# Substitutions in a minibinder for anaerobic ribonucleoside-triphosphate reductase-activating protein

The surface covered by the binder on anaerobic ribonucleoside-triphosphate reductase-activating protein consisted mostly of loops, which offered both nonpolar side chains and exposed backbone groups. The binder was a helical protein of 82 residues.

Target sequence: MNVVNIIECSMVDGPGIRTTVFCSGCPHHCVGCQNKSVWSPAKGEPLTNDTIESILSSIEPNHITGVTLCGGEPLAPYNIDGMYSIICAIRERFGNTKTIWVYTGYLFEEVPDHIKDSVDYIMDGKYEKDNPTKKPFRGSDNQRMFKKVAGGWVQVD

Starting binder: NKLTLTEIFKLIYKFLRKELERMKKNPKYKNPERREKQLPSIEDALLDFLRKLAKDLSKEDLEEEEKKVRKFVRKQFKIYFQ

The two are predicted to dock like this:
């Protein structure tokens, strides 16, 4: 997995103040995509242990809510193992005191169980430029926000 | 460990300024409707920050500081994108 950018203290990529991780590589290639520059999985730099430690350090302060996993497609076959390594590192260091938000162009029903078991929020669905929305944190109205709760998952929009 | 209200508001300004700078560089936010859609999430994030750091305030005093944060965010957003 390659990382294109890490944005600290984002307030627009999920609830609270978060670190946002942008991977490269996207198989969806949605019409009107605003991140075409990261469609190639060759963009950015390889995920290393130093990268993971930088992410962990960025969320250590008590006022930082958590991490958002974004980019191209975080759950693409060439990204999912790297994303899971970040998730596991967060859970090992911070337990459940930090929330993990995942953007994916896949449907929620397609998300593997080991990802669902380890994260707090999933925003699913491909960007649809002709389907605008006023809903927060998403680009088109087909995209769904899921929140992990006691007993499973709920769609919150 | 404990920050003063003045120090908390300095950090609020710093976080807000960084987000506004990122938004100005992002072509997506040349559209006023798209950038204005983000105001509620920015307000909510900064209110959550205030609540976490100003735990010693009474409910009434905290509500007053929250009103100041909402006004400040809206004013800075308007000035930055005028």
């Amino acid at each position: 997995m390659n990382v294109v950018n890490i944005i600290e203290c984002s307030m627009v990529d999920g609830p609270g103040i978060r670190t946002t991780v942008f991977c490269s590589g996207c198989p969806h290639h949605c019409v009107g995509c605003q991140n075409k520059s990261v469609w190639s999985p060759a963009k950015g730099e390889p995920l290393t242990n130093d990268t993971i430690e930088s992410i962990l350090s960025s969320i250590e302060p008590n006022h930082i809510t958590g991490v958002t996993l974004c980019g191209g497609e975080p759950l693409a076959p060439y990204n999912i193992d790297g994303m899971y390594s970040i998730i596991c590192a967060i859970r090992e260091r911070f337990g459940n005191t930090k929330t993990i938000w995942v953007y994916t162009g896949y449907l929620f029903e397609e998300v593997p169980d080991h990802i669902k078991d380890s994260v707090d929020y999933i925003m699913d669905g491909k960007y649809e430029k002709d389907n605008p929305t006023k809903k927060p944190f998403r680009g088109s109205d087909n995209q769904r926000m899921f929140k992990k709760v006691a007993g499973g998952w709920v769609q919150v929009d | 460990n404990k920050l003063t209200l003045t120090e908390i508001f300095k950090l609020i300004y710093k976080f807000l300024r960084k987000e506004l700078e990122r938004m100005k560089k992002n072509p997506k936010y040349k559209n006023p409707e798209r950038r204005e859609k983000q105001l509620p999430s920015i307000e909510d994030a900064l209110l959550d920050f205030l609540r976490k750091l100003a735990k010693d305030l009474s409910k009434e005093d905290l509500e007053e500081e929250e009103k100041k944060v909402r006004k400040f965010v809206r004013k800075q957003f308007k000035i930055y994108f005028q």

The binder's first two helices lay across the target's Ile7–Ile17 segment, reaching its Gln34, His63 and Thr133–Arg138 loop as well. Nothing was measured in the laboratory: every structure and every effect came from computational prediction. Each mutant was compared with the incumbent, the best design up to that point.

## R34N and S41L

With R34N and S41L, both in helix 2, predicted affinity fell. Ser41 had hydrogen-bonded to the backbone of target Met11. Leucine, lacking a hydroxyl, lost that bond, although it lay against target Pro136 and Phe137. Asn34 also gave up arginine's faint contact with target Gln34 and Tyr127. The starting design remained the incumbent.

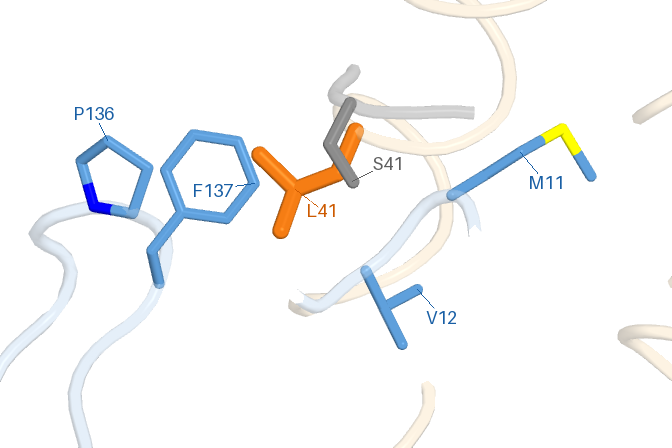
S41L beside target Met11, Val12, Pro136 and Phe137, with the old side chain in gray, the new in orange and target residues in blue. Only one of the repeated predictions is pictured each time, with dashes for its possible hydrogen bonds; the text goes by what most predictions agree on, which may be fewer bonds.

## L46V, F49S and K52G

Combining L46V, F49S and K52G in helix 2 greatly reduced predicted binding. Val46 still met target Met11, but Ser49 only grazed target Ile17 and His63, which phenylalanine had covered. Binder Phe15 lost Ile17 too, and Gly52 made no lasting contact. Diminished nonpolar packing was a likely cause, and glycine may also have loosened the helix.

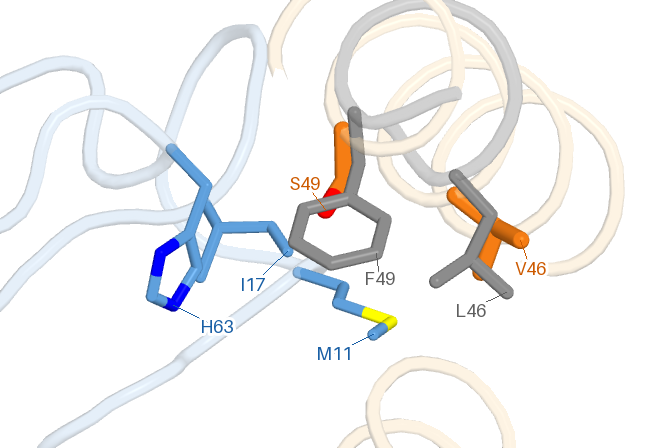
F49S and L46V with target Met11, Ile17 and His63.

## R22E and D48L

Substituting R22E in helix 1 and D48L in helix 2 lowered predicted affinity. Glu22 retained contact with target Ile7 but lost arginine's hydrogen bonds to the backbone of target Glu8 and Cys9. Leu48, like aspartate, merely brushed the target. Binder Lys52 gained a bond to the backbone of target Asn62, while binder Ser41 lost its bond to target Met11, so no single cause stood out.

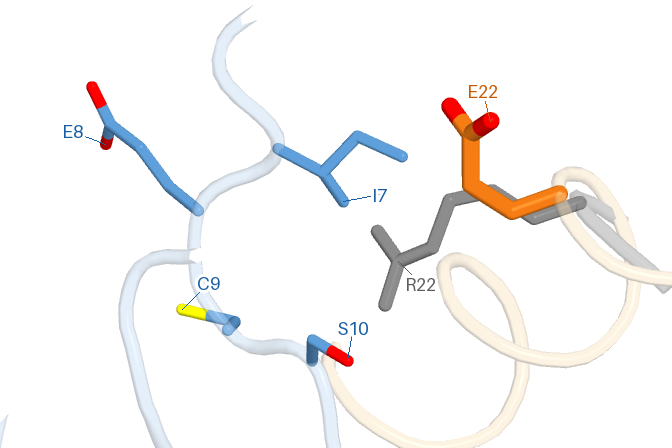
R22E with target Ile7, Glu8, Cys9 and Ser10.

## E19Y, K28Q and K37D

The mutant carrying E19Y in helix 1, K28Q in the following loop and K37D in helix 2 showed a steep fall in predicted affinity. It could not be placed reliably on the target, leaving only the old contacts as clues. Glu19 had bonded to the backbone of target Met11, and Lys28 had rested against target Gln34. Lys37 had donated hydrogen bonds to the backbone of target Thr133, Lys135 and Arg138, a role that a short, negatively charged aspartate could not fill.

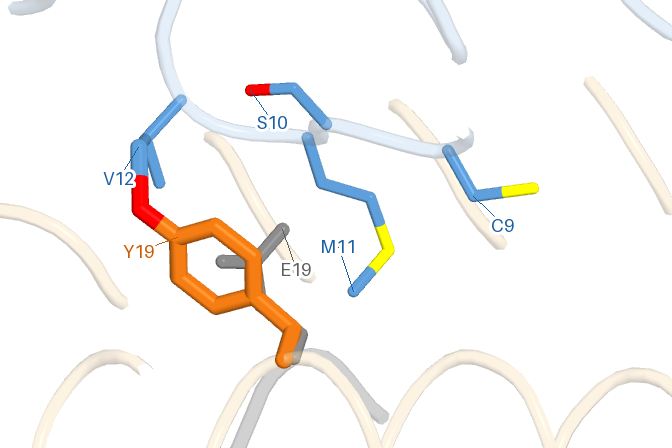
E19Y with target Cys9, Ser10, Met11 and Val12.

## E19Q and L53E

With E19Q in helix 1 and L53E in helix 2, predicted binding was improved. Gln19 preserved glutamate's hydrogen bond to the backbone of target Met11 and its packing against Met11 and Val12. A neutral amide may have been easier to bury there than a carboxylate. However, Glu53 also came within grazing distance of target His63, and binder Arg34 settled against target Gln34, so the credit could not be divided. This mutant became the incumbent.

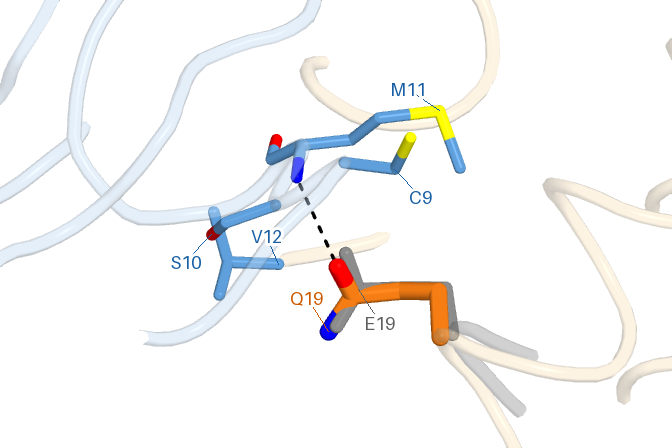
E19Q with target Cys9, Ser10, Met11 and Val12.

## Q38R and F49N

The helix 2 pair Q38R and F49N reduced predicted binding. Arg38 lay against target Val12 as glutamine had, whereas Asn49 kept target Ile17 but lost His63. As with serine earlier, a small polar side chain seemed a poor replacement for the broad aromatic face of Phe49.

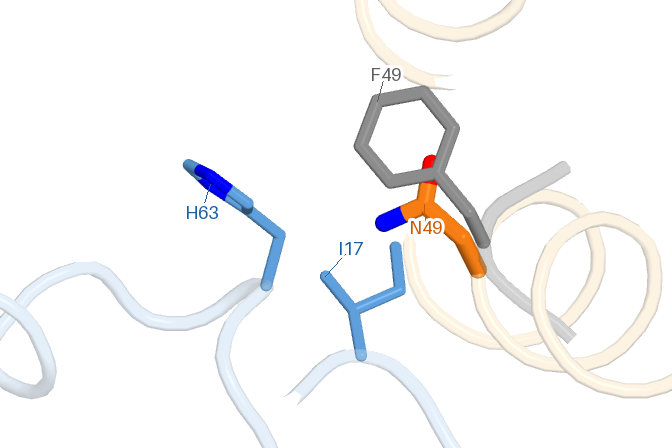
F49N with target Ile17 and His63.

## K37E and Q38Y

When K37E and Q38Y were introduced side by side in helix 2, predicted affinity fell. Tyr38 maintained contact with target Val12. Glu37 leaned on target Lys134 but lost lysine's bonds to the backbone of target Thr133 and Arg138, and binder Arg34 left target Gln34. Backbone carbonyls need hydrogen-bond donors, which probably explained why both mutants with an acid at position 37 fared poorly.

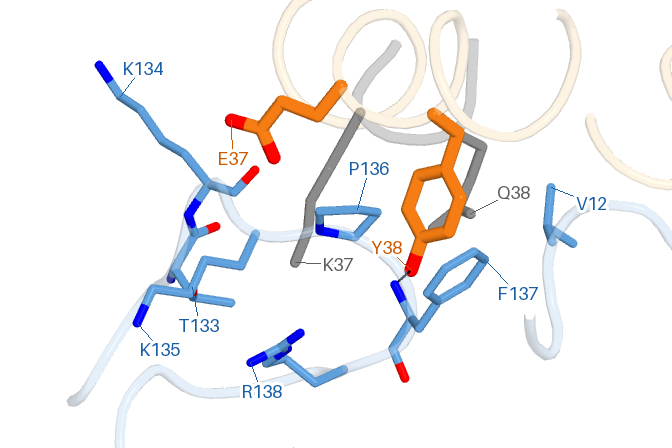
K37E and Q38Y with target Val12 and Thr133 through Arg138.

## K28Q and I42F

Pairing K28Q in the loop with I42F in helix 2 sharply reduced predicted binding. Gln28 still touched target Gln34, and Phe42 still met target Met11 and Val12; only binder Arg34 lost its contact with target Gln34. These contacts hardly explained so large a fall, although the ring may have fitted poorly in isoleucine's place.

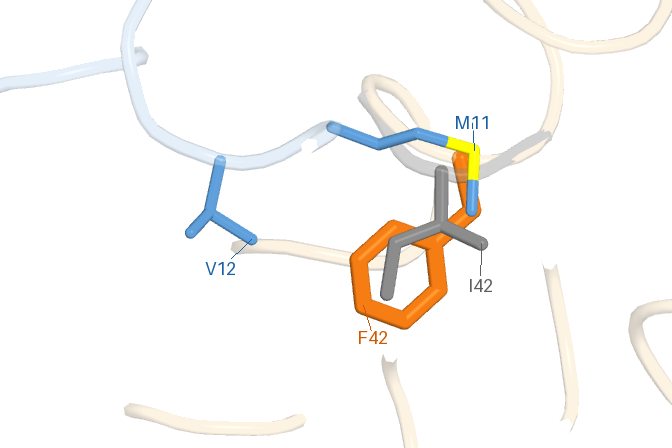
I42F with target Met11 and Val12.

## S41H and I42V

S41H and I42V, neighbours in helix 2, together lowered predicted affinity. His41 behaved like the earlier leucine, lying against target Pro136 and Phe137 without bonding to the backbone of target Met11. Val42, one carbon smaller than isoleucine, kept Met11 but no longer reached target Val12. Either loss could have contributed.

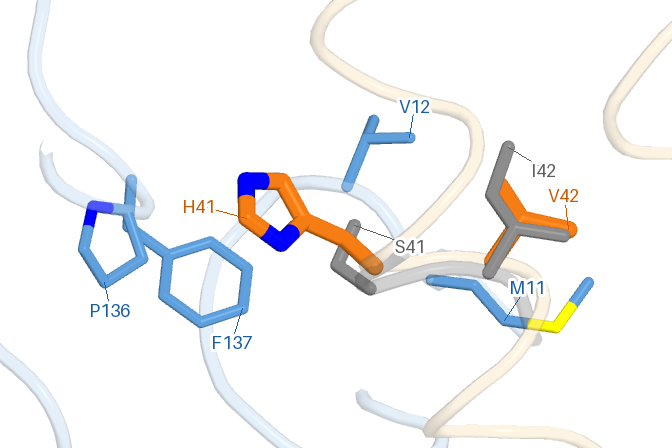
S41H and I42V with target Met11, Val12, Pro136 and Phe137.

## L20V, R22Q and E60K

After L20V and R22Q in helix 1 and E60K in helix 3, predicted binding was essentially unchanged. Positions 20 and 60 had no lasting contact before or after. Gln22 stayed against target Ile7 but lost the backbone bonds to target Glu8 and Cys9. Those bonds therefore appeared dispensable, making them a doubtful explanation for the R22E mutant's decline. The E19Q/L53E incumbent was retained.

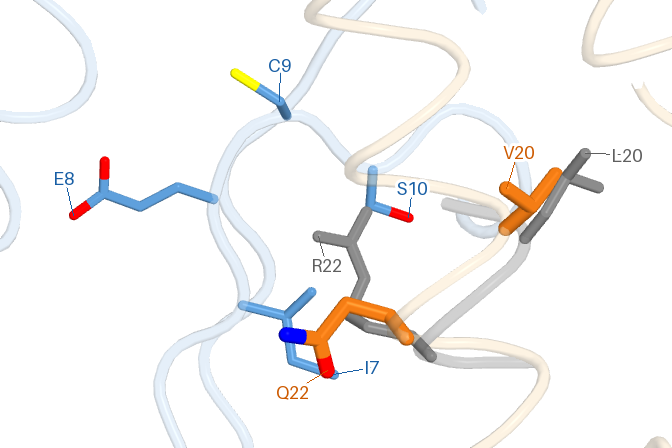
R22Q and L20V with target Ile7, Glu8, Cys9 and Ser10.

## M23W and A45L

With M23W in helix 1 and A45L in helix 2, predicted affinity dropped steeply. No dependable bound structure emerged. Met23 had made no lasting contact, whereas Ala45 had sat against target Met11 and Gly16. A methyl group facing glycine allows close approach, which leucine may have prevented, though the bulky tryptophan could also have been responsible.

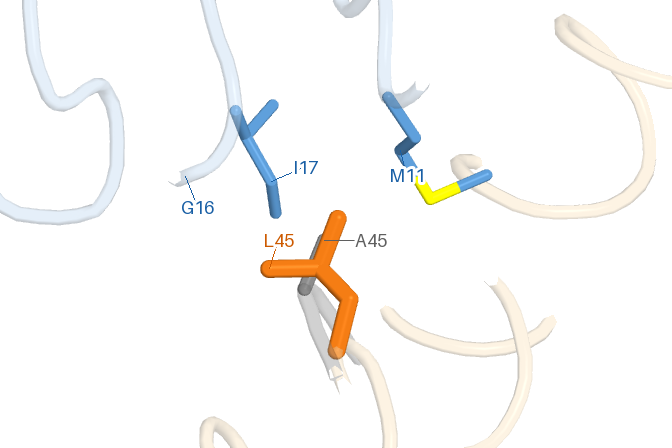
A45L with target Met11, Gly16 and Ile17.

## R34L and L46F

Introducing R34L and L46F into helix 2 reduced predicted binding. Leu34 lost arginine's contact with target Gln34. Phe46 kept target Met11 and added Ile17, but binder Phe15 lost Ile17, suggesting that one ring had displaced the other. A new hydrogen bond from binder Lys52 to target Thr65 did not make up the difference.

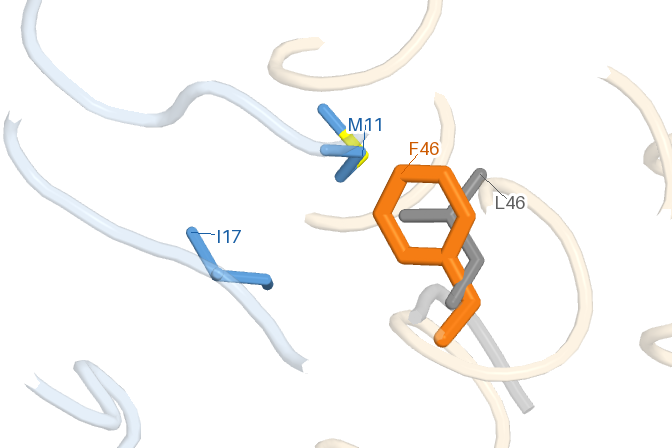
L46F with target Met11 and Ile17.

## R22D, D48E and F72A

With R22D in helix 1, D48E in helix 2 and F72A in helix 3, predicted affinity rose. Asp22 gave up arginine's backbone bonds and only skimmed target Ile7 and Glu8. Binder Lys18, a helical turn away, now lay against Glu8 and bonded to its backbone, perhaps using the vacated space. Glu48 brushed target Gly16 and Thr65, position 72 remained out of contact, and binder Phe49 lost target Ile17. No substitution could be credited alone, and all three passed into the new incumbent.

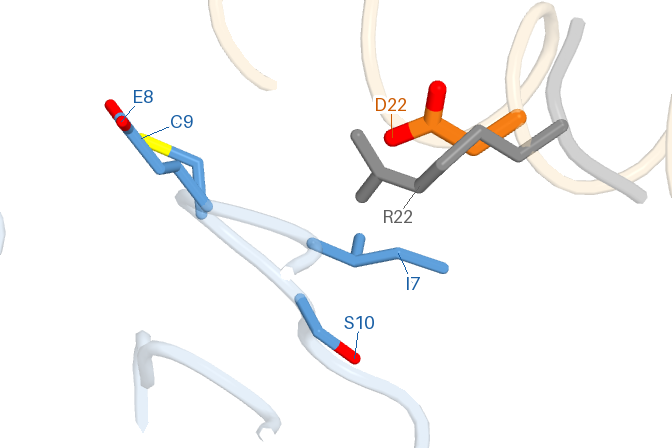
R22D with target Ile7, Glu8, Cys9 and Ser10.

## Q19Y, M23W and K52Q

Q19Y and M23W in helix 1, joined by K52Q in helix 2, greatly reduced predicted binding. Tyr19 kept target Val12 but lost both packing and hydrogen bonding with target Met11, which binder Phe15 now touched. Neither Trp23 nor Gln52 made lasting contact, and binder Lys37 slipped off target Lys134. Tyrosine seemed ill suited to glutamine's niche, although Trp23 had also accompanied a large fall before.

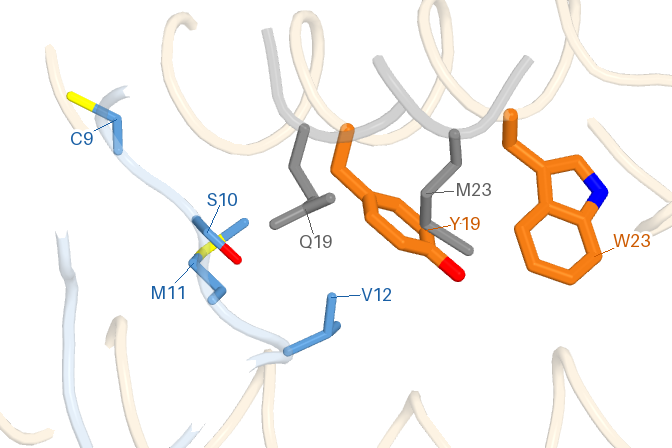
Q19Y and M23W with target Cys9, Ser10, Met11 and Val12.

## Q38G, I42R and L46M

The helix 2 substitutions Q38G, I42R and L46M sent predicted affinity sharply down. Gly38 scarcely reached target Val12, Arg42 brought a charge against nonpolar target Met11 and Val12, and Met46 touched target Ile17 as well as Met11. Helix 1 made some new contacts, but its Lys18 and Gln19 lost their bonds to the target backbone, and Gln19 left Val12. The disturbance thus appeared to spread across both helices.

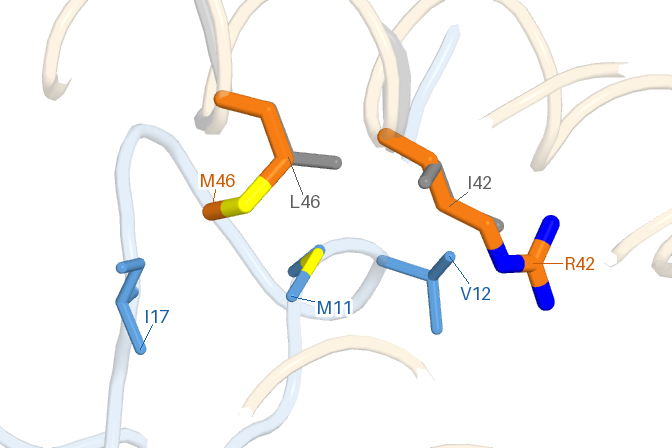
I42R and L46M with target Met11, Val12 and Ile17.

## S41H and K52I

With S41H and K52I in helix 2, predicted binding was reduced. Position 52 had no lasting contact either way, making this the clearest view of position 41. Histidine again added target Pro136 while losing the bond to the backbone of target Met11. Serine's small hydroxyl was apparently worth more than the extra packing.

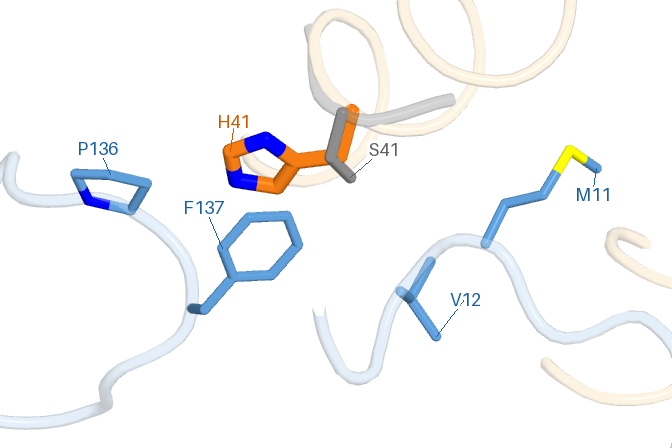
S41H with target Met11, Val12, Pro136 and Phe137.

## Q19R and K28R

Placing Q19R in helix 1 and K28R in the loop caused a large fall in predicted affinity. The binding arrangement was too uncertain to interpret. Lys28 had only skirted target Gln34, and its replacement conserved charge. The likelier cause was the exchange of Gln19 for a longer, charged side chain against target Met11 and Val12.

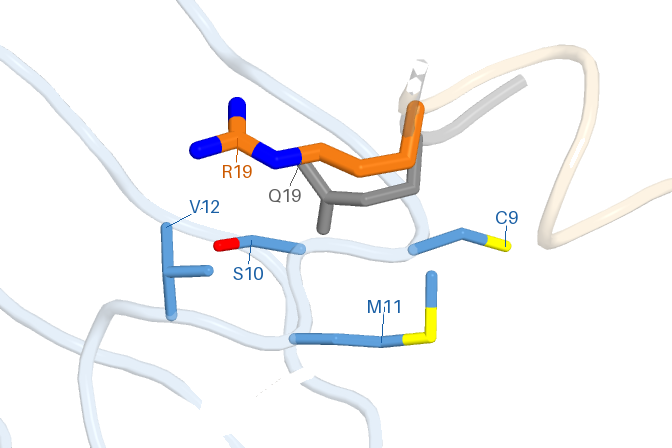
Q19R with target Cys9, Ser10, Met11 and Val12.

## What the target wanted from a binder

The best design carried E19Q, R22D, D48E, L53E and F72A. Its interface was modelled with confidence, and its predicted binding was improved over the start.

Final binder: NKLTLTEIFKLIYKFLRKQLEDMKKNPKYKNPERREKQLPSIEDALLEFLRKEAKDLSKEDLEEEEKKVRKAVRKQFKIYFQ

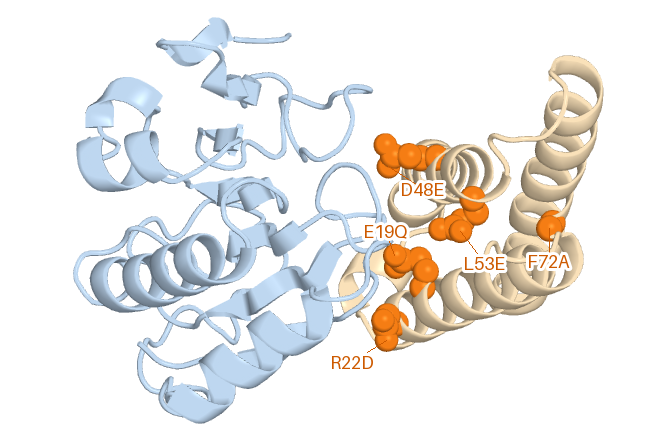
The final complex, with the target in pale blue, the binder in pale orange and side chains differing from the start as orange spheres.

Because substitutions always came in groups, the preferences at individual positions remained inferences. The predictions favored a close fit around target Met11 and Val12. Binder Ile42 and Leu46 supplied medium-sized aliphatic packing, Ala45 a small side chain beside target Gly16, and Gln38 further contact with Val12. Binder Phe15 and Phe49 together covered target Ile17 and His63.

They also favored hydrogen bonds to the target's backbone: neutral Gln19 and small Ser41 at target Met11, Lys37 at the target's Thr133–Arg138 loop, and Lys18 at target Glu8. Binder Arg34 added contact with target Gln34, while position 22 could do without arginine.

The predictions argued against tyrosine or arginine at binder position 19, acids at 37, larger residues at 41 or 45, any tested departure from Ile42 or Leu46, and small polar residues at 49.